# Designing a nanobody against a grass thioesterase domain-containing protein

The target is a thioesterase domain-containing protein from the grass family, Poaceae, and the sequence used may represent only one domain.

Target sequence: MKEMKKSFAQRVRQQVNAAQSGKQASANAVAGNMDGESPPPPPPAALRLAAMARKWLENPCDSLARSREHACGDAFNTVVMPGFRVSLAEPGRLVCSFRVPATVTDADGRWHAGAMAAAVDNLCSAVVYTADGVHRFTVNQAMSFFSPAAHGEEVEMDGRVAHRKGKMTAAVVEVRRKASGELVAIGRQWMTSTRARPEKNGGSRSKL

The binder is a 112-residue nanobody, numbered sequentially along its chain rather than by an antibody scheme.

Starting design: EVQLVESGGGLVQAGGSLRLSCVASGIDIDGYALAWYRQPPGNERDWVATIGGSFTEYADSVKGRFTVSRDNAKNTLYLQMNSLEPEDTATYYCWDLISKIWGQGTLVTVSS

Folding the sequences together gives this model.
Amino acid sequence: MKEMKKSFAQRVRQQVNAAQSGKQASANAVAGNMDGESPPPPPPAALRLAAMARKWLENPCDSLARSREHACGDAFNTVVMPGFRVSLAEPGRLVCSFRVPATVTDADGRWHAGAMAAAVDNLCSAVVYTADGVHRFTVNQAMSFFSPAAHGEEVEMDGRVAHRKGKMTAAVVEVRRKASGELVAIGRQWMTSTRARPEKNGGSRSKL
Amino acid sequence: EVQLVESGGGLVQAGGSLRLSCVASGIDIDGYALAWYRQPPGNERDWVATIGGSFTEYADSVKGRFTVSRDNAKNTLYLQMNSLEPEDTATYYCWDLISKIWGQGTLVTVSS
Repeated sequence: MKEMKKSFAQRVRQQVNAAQSGKQASANAVAGNMDGESPPPPPPAALRLAAMARKWLENPCDSLARSREHACGDAFNTVVMPGFRVSLAEPGRLVCSFRVPATVTDADGRWHAGAMAAAVDNLCSAVVYTADGVHRFTVNQAMSFFSPAAHGEEVEMDGRVAHRKGKMTAAVVEVRRKASGELVAIGRQWMTSTRARPEKNGGSRSKL
Repeated sequence: EVQLVESGGGLVQAGGSLRLSCVASGIDIDGYALAWYRQPPGNERDWVATIGGSFTEYADSVKGRFTVSRDNAKNTLYLQMNSLEPEDTATYYCWDLISKIWGQGTLVTVSS
């Protein structure tokens, strides 16, 4: 395949390399780019969805005091989610840190397994939302717990889309001690989309 | 796994219209965000439009002239381009936000 049949991305890379060749080979070598072409900037919607997911994760139930109709639906998250901070947000991936507060610890001073599972569910939902702006329902969640995280410990939770098949999306979250990288837990979750409420006449029919 | 195949490019006179297609496989496009990008000759790749599960979004340069849509039964994304201008000449690509996979592109040439 010799040749000058270059993809769009390869032509951009060549133009960048040529423009910077006099500047610095050393800087360019660090920036990389041979086979790893720089991707284009993401669409504005991707940045907006990531920002909305970050805001939702970091500010559980911000509107709780403003909307009584949603109070009981959001109250659980006001207990399990405070303290989450997003460090990376992009389509299909969110990385968060969390320092375990006393309010979610069990009798042994460890992050309660049920609270952890709820946090994983919320992170998976946010991760999948960053892909297309659609909230999804959990079909299945599986959790594996390998070591406990104590009150006051900081963990890192790395959530990503793992697989897409039809209307089903799988997300995986790895929970690790931030200081050591030691694996605390892994959560795996399948989620399905439903259409936004059917509109128009036929009205209540939903397409799956 | 995910594959995207664009078609529908060609030569058209300024003021004309053209509809591009992007057939997807490996995913059900209903509920997924896909984007159109274009690369004018000798220039960088520019974002054109995005369609997601509940939104559409357009670059300022094409707003009002281009419409993105999809046909879930055919698993196909469309870009309807109206009131074409010579500056719209480019290779058009569709792109999946998560896998970051590009199609092969389809060339649109708008003659004055």

The site on the target includes a proline run (P40 to P44) leading into a helix that bears A45, A46, R48 and L49. It also takes in P91, the stretch from A131 to R136, and a strand-and-loop region from V161 to T169 that carries the basic R164 and K167. All structures and binding changes described here are computed predictions, not experimental observations.

1. The first substitution is I98F, in CDR3, where the isoleucine rests against the target's A131, V161 and R164. In silico, the design underperforms the starting one. Phenylalanine keeps those partners and reaches the target's G92, but the binder shifts and its Y37 loses contact with target P43. The ring may be too bulky to fit without displacing the nanobody.

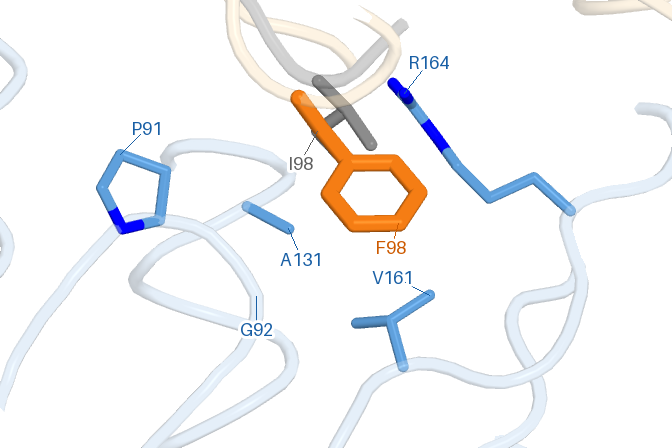
I98F, with the old side chain in gray, the new one in orange, and target residues including A131, V161 and R164 in blue. Only one of the repeated predictions is pictured each time, with dashes for its possible hydrogen bonds; the text goes by what most predictions agree on, which may be fewer bonds.

2. I27Y/E57L alters the CDR1 isoleucine that touches target R164 and the CDR2 glutamate that lies along target P44 and A45, hydrogen-bonding to the A45 backbone. This design underperforms the start by a wide margin, with no reliable complex predicted. Leucine cannot make a side-chain hydrogen bond, and tyrosine needs more room than isoleucine, so either could be responsible.

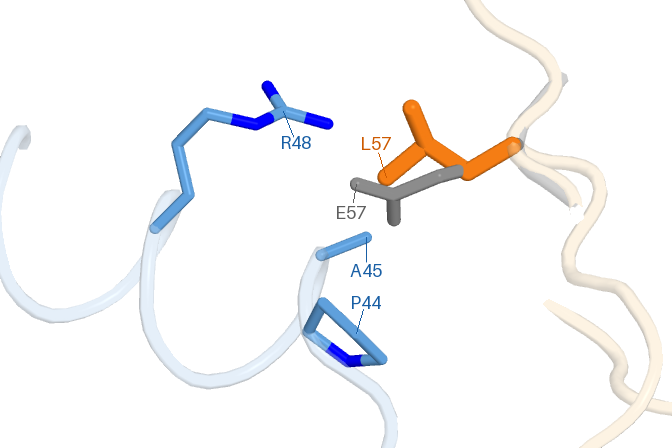
E57L laid onto the earlier design's pose, near target P44, A45 and R48.

3. D30Q/D96Y replaces two salt-bridging aspartates: D30 pairs with the target's K167 and R195, and D96 with its R164. The pair underperforms in silico, leaving the starting design as the running best. In a shifted pose, Q30 hydrogen-bonds to target R164 through its backbone, while Y96 finds no lasting partner. Removing negative charge opposite a basic surface is a plausible cost, though it cannot be divided between the two positions.

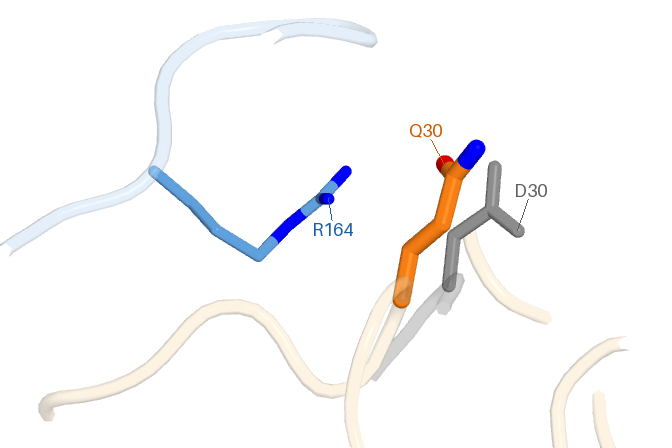
D30Q beside target R164, with the old binder laid onto the new pose.

4. L97M changes a CDR3 leucine that leans on the target's P43. The design outperforms the start in silico and becomes the running best, so M97 is carried forward. Methionine contacts target A46 and P91 instead. Its longer, unbranched side chain probably reaches a nonpolar patch that leucine fits less well.

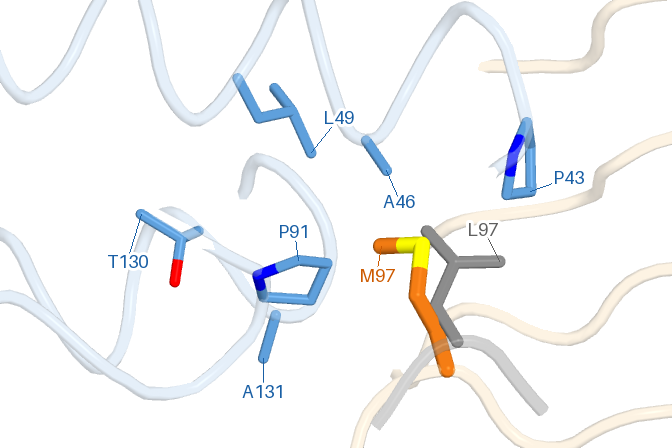
L97M among target P43, A46, L49 and P91.

5. In CDR2, F55S replaces a ring that lies against A45 and L49 of the target helix. The result heavily underperforms the running best, and the model cannot place the binder with confidence. Serine is too small and polar to cover that surface, which suggests that F55 is a hydrophobic anchor.

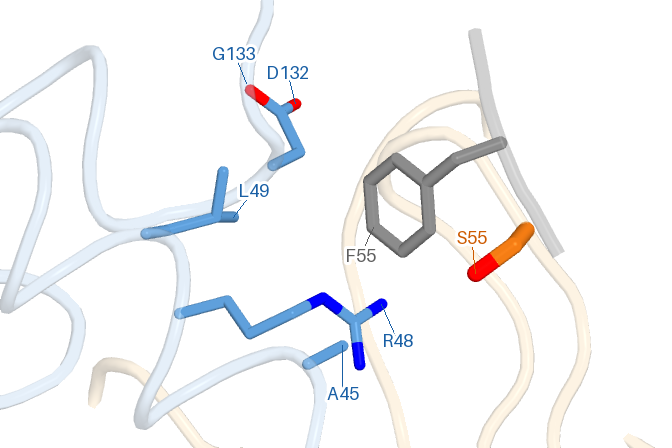
F55S near target A45, R48 and L49.

6. G52H adds a side chain to a CDR2 glycine that only grazes target D132. In silico it underperforms severely, yielding no dependable binding arrangement. A residue with little contact can still matter: there may be no room for a ring here, or the loop may need backbone angles that glycine adopts most easily.

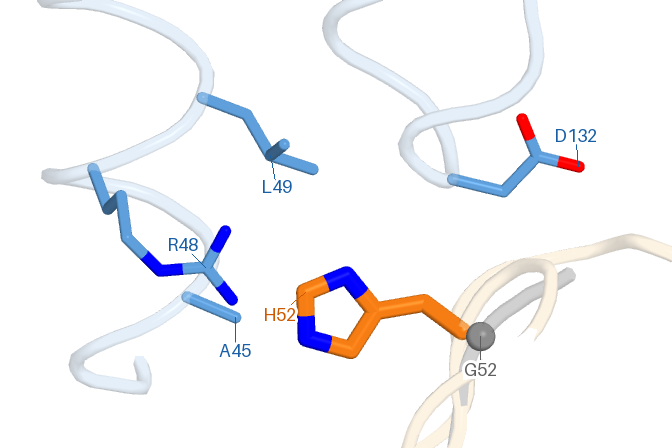
G52H laid onto the earlier design's pose, near target A45, L49 and D132.

7. Y32E/S99N changes two of the binder's neighbors of target R164. Y32 lies against that arginine and hydrogen-bonds to target T169 and the M168 backbone, whereas S99 merely brushes it. The design greatly underperforms the running best, and its predicted placement is uncertain. Glutamate might be repelled by the target's nearby D132, but the two substitutions cannot be separated.

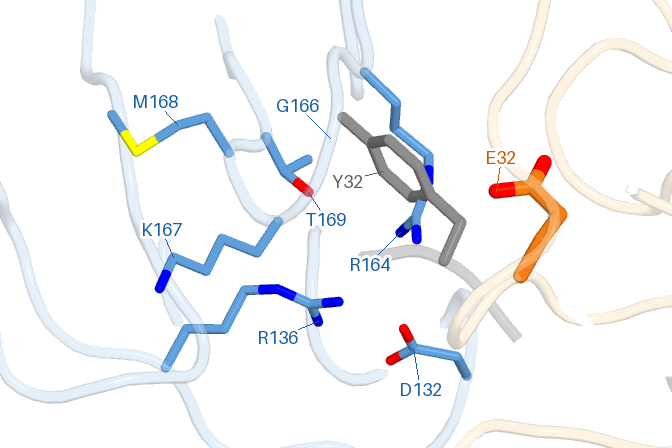
Y32E amid target D132, R136, R164, M168 and T169.

8. G31H puts a histidine in CDR1, where glycine makes only glancing contact with the target's D132, V134 and R136. The design roughly matches the running best in silico and is not kept. H31 touches target K167 and makes a backbone hydrogen bond to R136, while binder S54 loses its bond to target G133. Gains and losses may cancel, and this position appears to have room for a side chain.

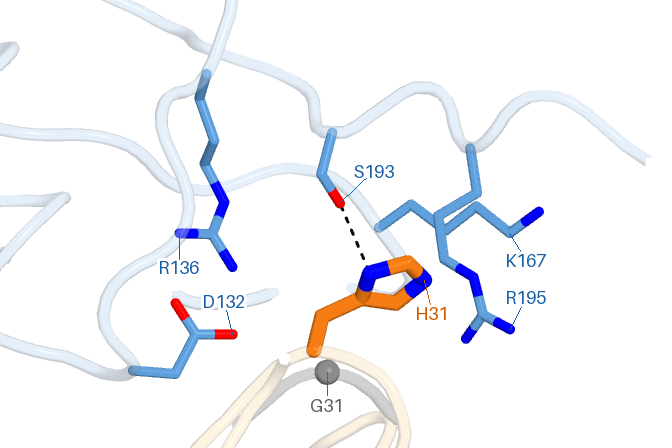
G31H near target D132, R136 and K167.

9. T50N/W95Y alters a CDR2 threonine at the fringe of target P43 and A45, along with a CDR3 tryptophan that rests on P43. Together they underperform the running best. N50 now touches P43, but Y95 makes no consistent contact, and binder R45 leaves target P40. Prolines pair well with broad aromatic faces, so losing the tryptophan is a reasonable suspect, although it is not tested alone.

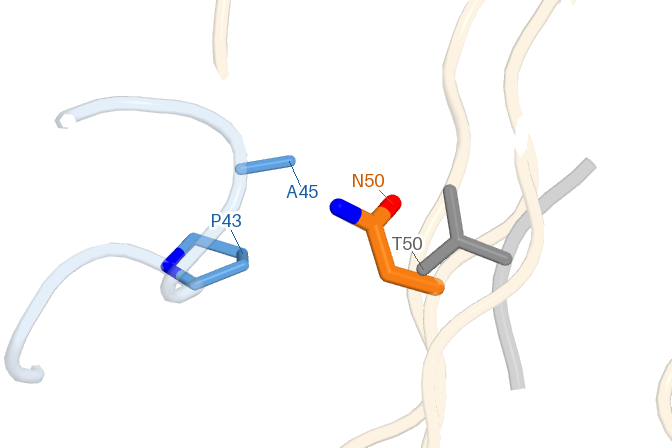
T50N beside target P43 and A45.

10. S99E places an acid on CDR3, where serine only just reaches target R164. The design underperforms in silico. Glutamate lies against the arginine without forming a salt bridge, and binder M97 adds a contact with target P43. These contacts do not explain the decline, but they show that nearby opposite charges need not pair.

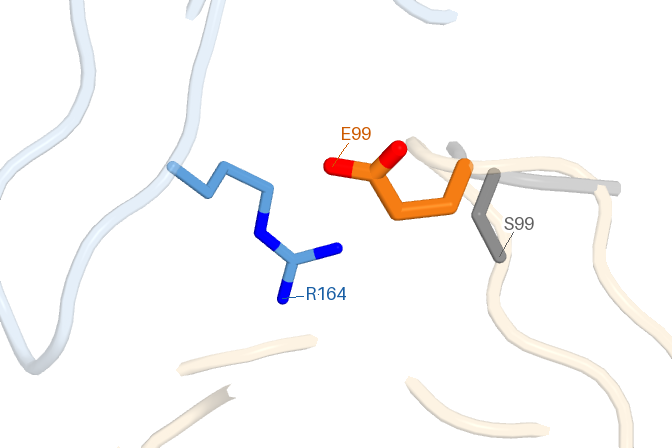
S99E next to target R164.

11. Y32W/M97V enlarges the tyrosine that contacts target R164, M168 and T169, and shortens the methionine that touches target A46 and P91. Against the running best, this combination underperforms. W32 still touches R164 and T169 but lacks the tyrosine's hydrogen bonds, and V97 retains only P91. Lost reach at 97 would fit the gain from L97M, though the larger ring at 32 may contribute too.

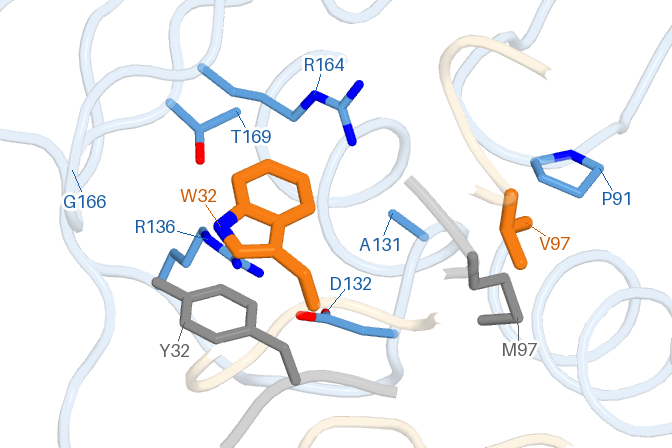
Y32W/M97V with target P91, A131, R164 and T169.

12. T50N/I98S revisits the threonine bordering target P43 and A45 and changes the isoleucine that meets target A131, V161 and R164. In silico the design underperforms by a large margin. N50 again touches P43, and S98 hydrogen-bonds to R164 but no longer reaches V161. CDR2 also loses its hydrogen bonds to target D132 and G133 and its contact with L49. Serine may leave its niche underfilled, but T50N is common to this design and design 9, so it could share the blame.

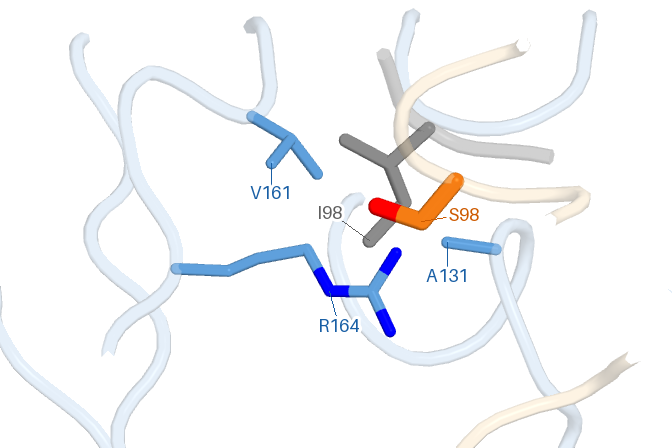
I98S near target A131, V161 and R164.

13. Y32T shrinks the tyrosine that lies on target R164 and hydrogen-bonds to M168 and T169. This design outperforms the running best in silico and takes its place, adding T32 to M97. Threonine keeps only the R164 contact, while binder T50 gains target P43 and binder A33 loses its packing with target D132. The contacts offer no clear explanation, though a small, uncharged residue may let CDR1 settle more comfortably. The tyrosine's hydrogen bonds appear dispensable.

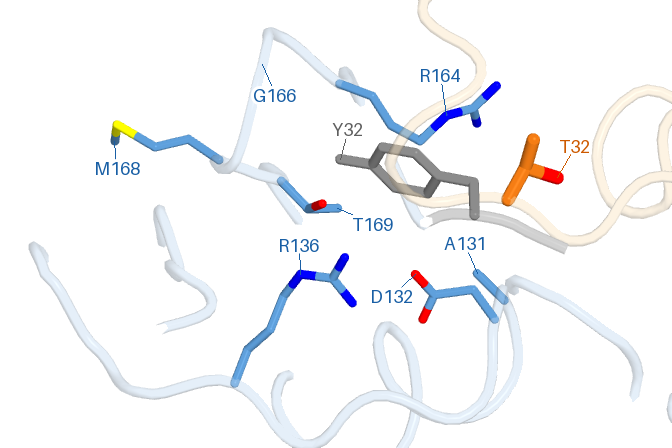
Y32T with target D132, R164, M168 and T169.

14. S54G removes the side chain of a CDR2 serine that hydrogen-bonds to the backbone of target G133. The design performs on a par with the running best, which stays unchanged. G54 has no persistent partner, and as the pose shifts, binder T32 gains a hydrogen bond to target R164 while binder T50 leaves P43. The bond to G133 seems to be minor or easily offset.

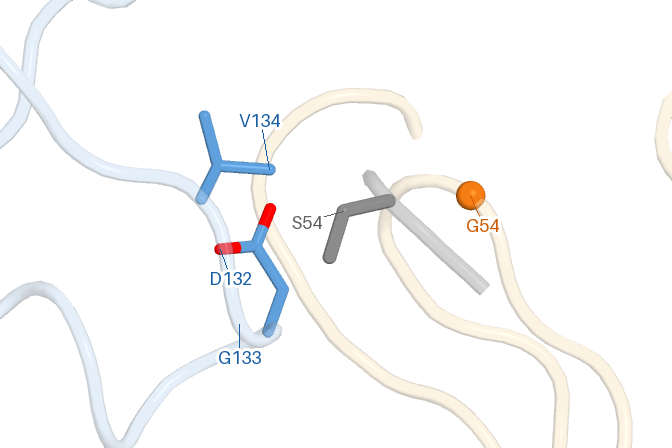
S54G beside target D132, G133 and V134.

15. L34M/I98T combines a change at a CDR1 leucine with no regular target contact and one at the isoleucine against target A131, V161 and R164. The pair outperforms the running best in silico, and both substitutions are carried forward. M34 also stays clear of the target, and T98 keeps A131 and V161 while releasing R164. Binder I27 gains contact with that arginine, and binder S54 loses its bond to target G133. Threonine, branched like isoleucine but smaller, may fit between the extremes of phenylalanine and serine. M34 could also help from within the nanobody, so neither earns sole credit.

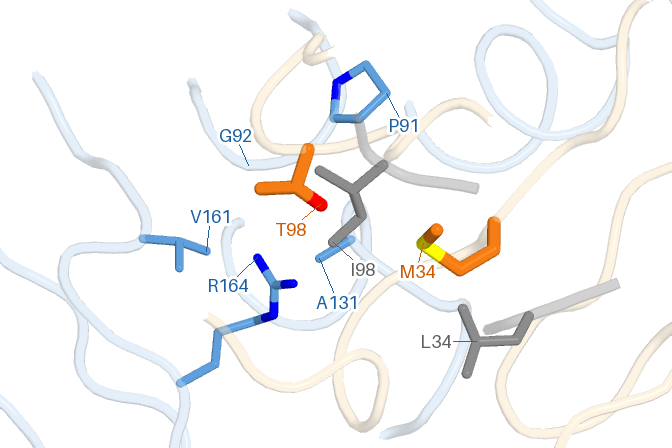
L34M/I98T, with target P91, A131, V161 and R164.

16. D30E/T32I alters an aspartate that now touches target G166 and sits close to the like-charged D132, plus the threonine on target R164. The design markedly underperforms the running best. E30 forms a salt bridge with target K167 and I32 still touches R164, but binder D28 loses its hydrogen bonds to R164 and G166, and binder A33 loses its backbone bond to target A131. The larger side chains may unseat CDR1, costing more than the salt bridge returns.

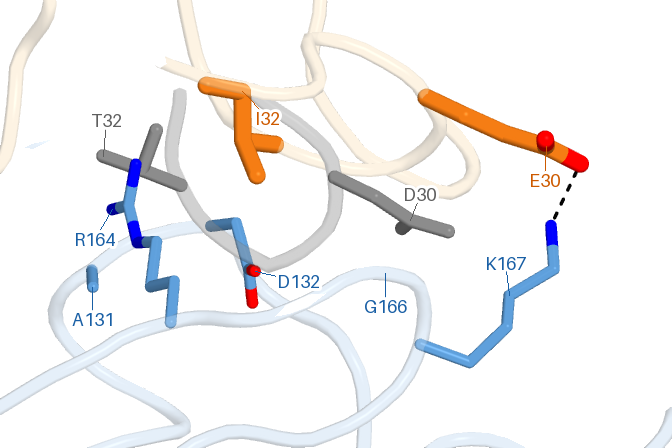
D30E/T32I near target A131, D132, R164, G166 and K167.

17. D30S changes only that aspartate, which lies against target G166 and near D132. In silico, the design underperforms. Serine hydrogen-bonds to the G166 backbone and removes the like-charge pairing, so the contacts alone do not account for the loss. Aspartate may offer a useful attraction to the surrounding basic residues, with a length that suits the loop better than glutamate's.

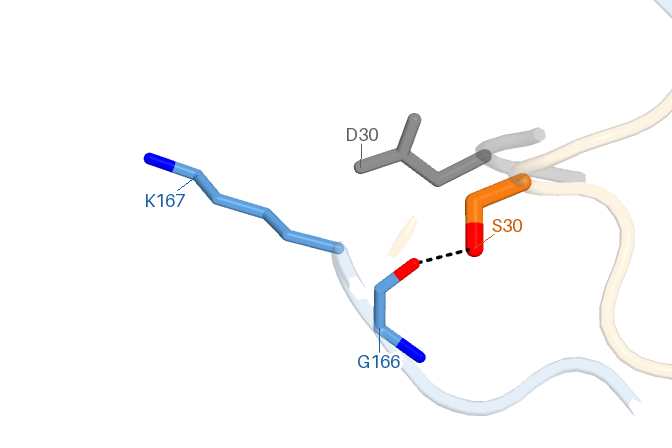
D30S next to target G166 and K167.

18. I27S/G52L shrinks the isoleucine on target R164 and enlarges the glycine at the edge of target D132. This design underperforms the running best drastically, with no trustworthy pose emerging. The result echoes G52H and is consistent with a need for glycine at 52, although losing the I27 contact may add to the damage.

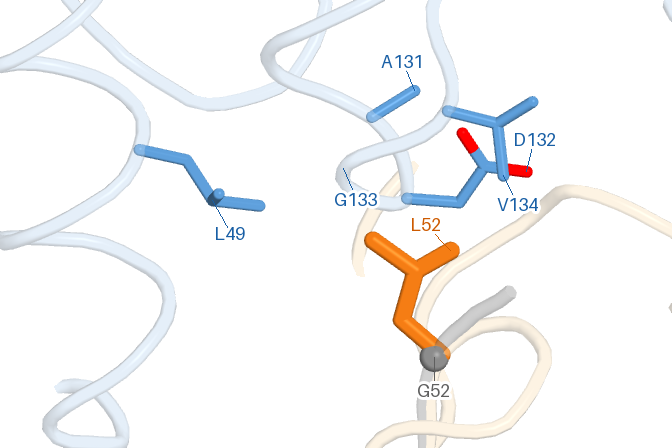
G52L laid onto the earlier design's pose, near target L49, A131, D132 and G133.

The best design overall is design 15, which carries Y32T/L34M/L97M/I98T. It far outperforms the starting nanobody in silico, and its interface is predicted with confidence.

Final design: EVQLVESGGGLVQAGGSLRLSCVASGIDIDGTAMAWYRQPPGNERDWVATIGGSFTEYADSVKGRFTVSRDNAKNTLYLQMNSLEPEDTATYYCWDMTSKIWGQGTLVTVSS

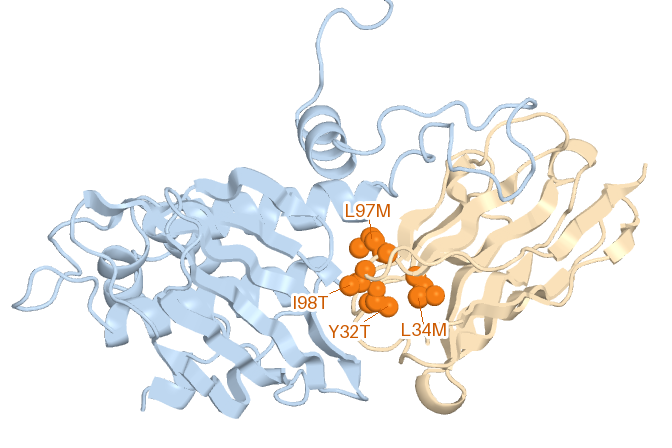
The final complex, with the target in pale blue, the binder in pale orange, and the side chains that differ from the start as orange spheres.

The predictions favor a binder that covers this target's nonpolar surfaces with well-sized side chains. In the final model, the binder's Y37, R45, W47, W95 and W102 line the target's proline run, though only W95 was varied, and never alone. The binder's F55 covers target A45 and L49, and flexible M97 reaches target A46 and P91. A compact, branched residue such as threonine at binder position 98 appears to suit target A131 and V161.

Around target R164, the favored binder has a small, uncharged threonine at 32, isoleucine at 27 and an aspartate at 96 to form a salt bridge. Aspartate is also preferred at 30. Hydrogen bonds from the binder's D28, A33, G53 and E57 complete the modelled interface, with E57 also pairing with target R48. Binder positions 31 and 54 look more tolerant.

The predictions argue against bulk at binder positions 52 and 98, a small polar residue at 55, and glutamate at 99. They also discourage accepting a new salt bridge or hydrogen bond at the expense of the contacts that seat CDR1 and CDR2.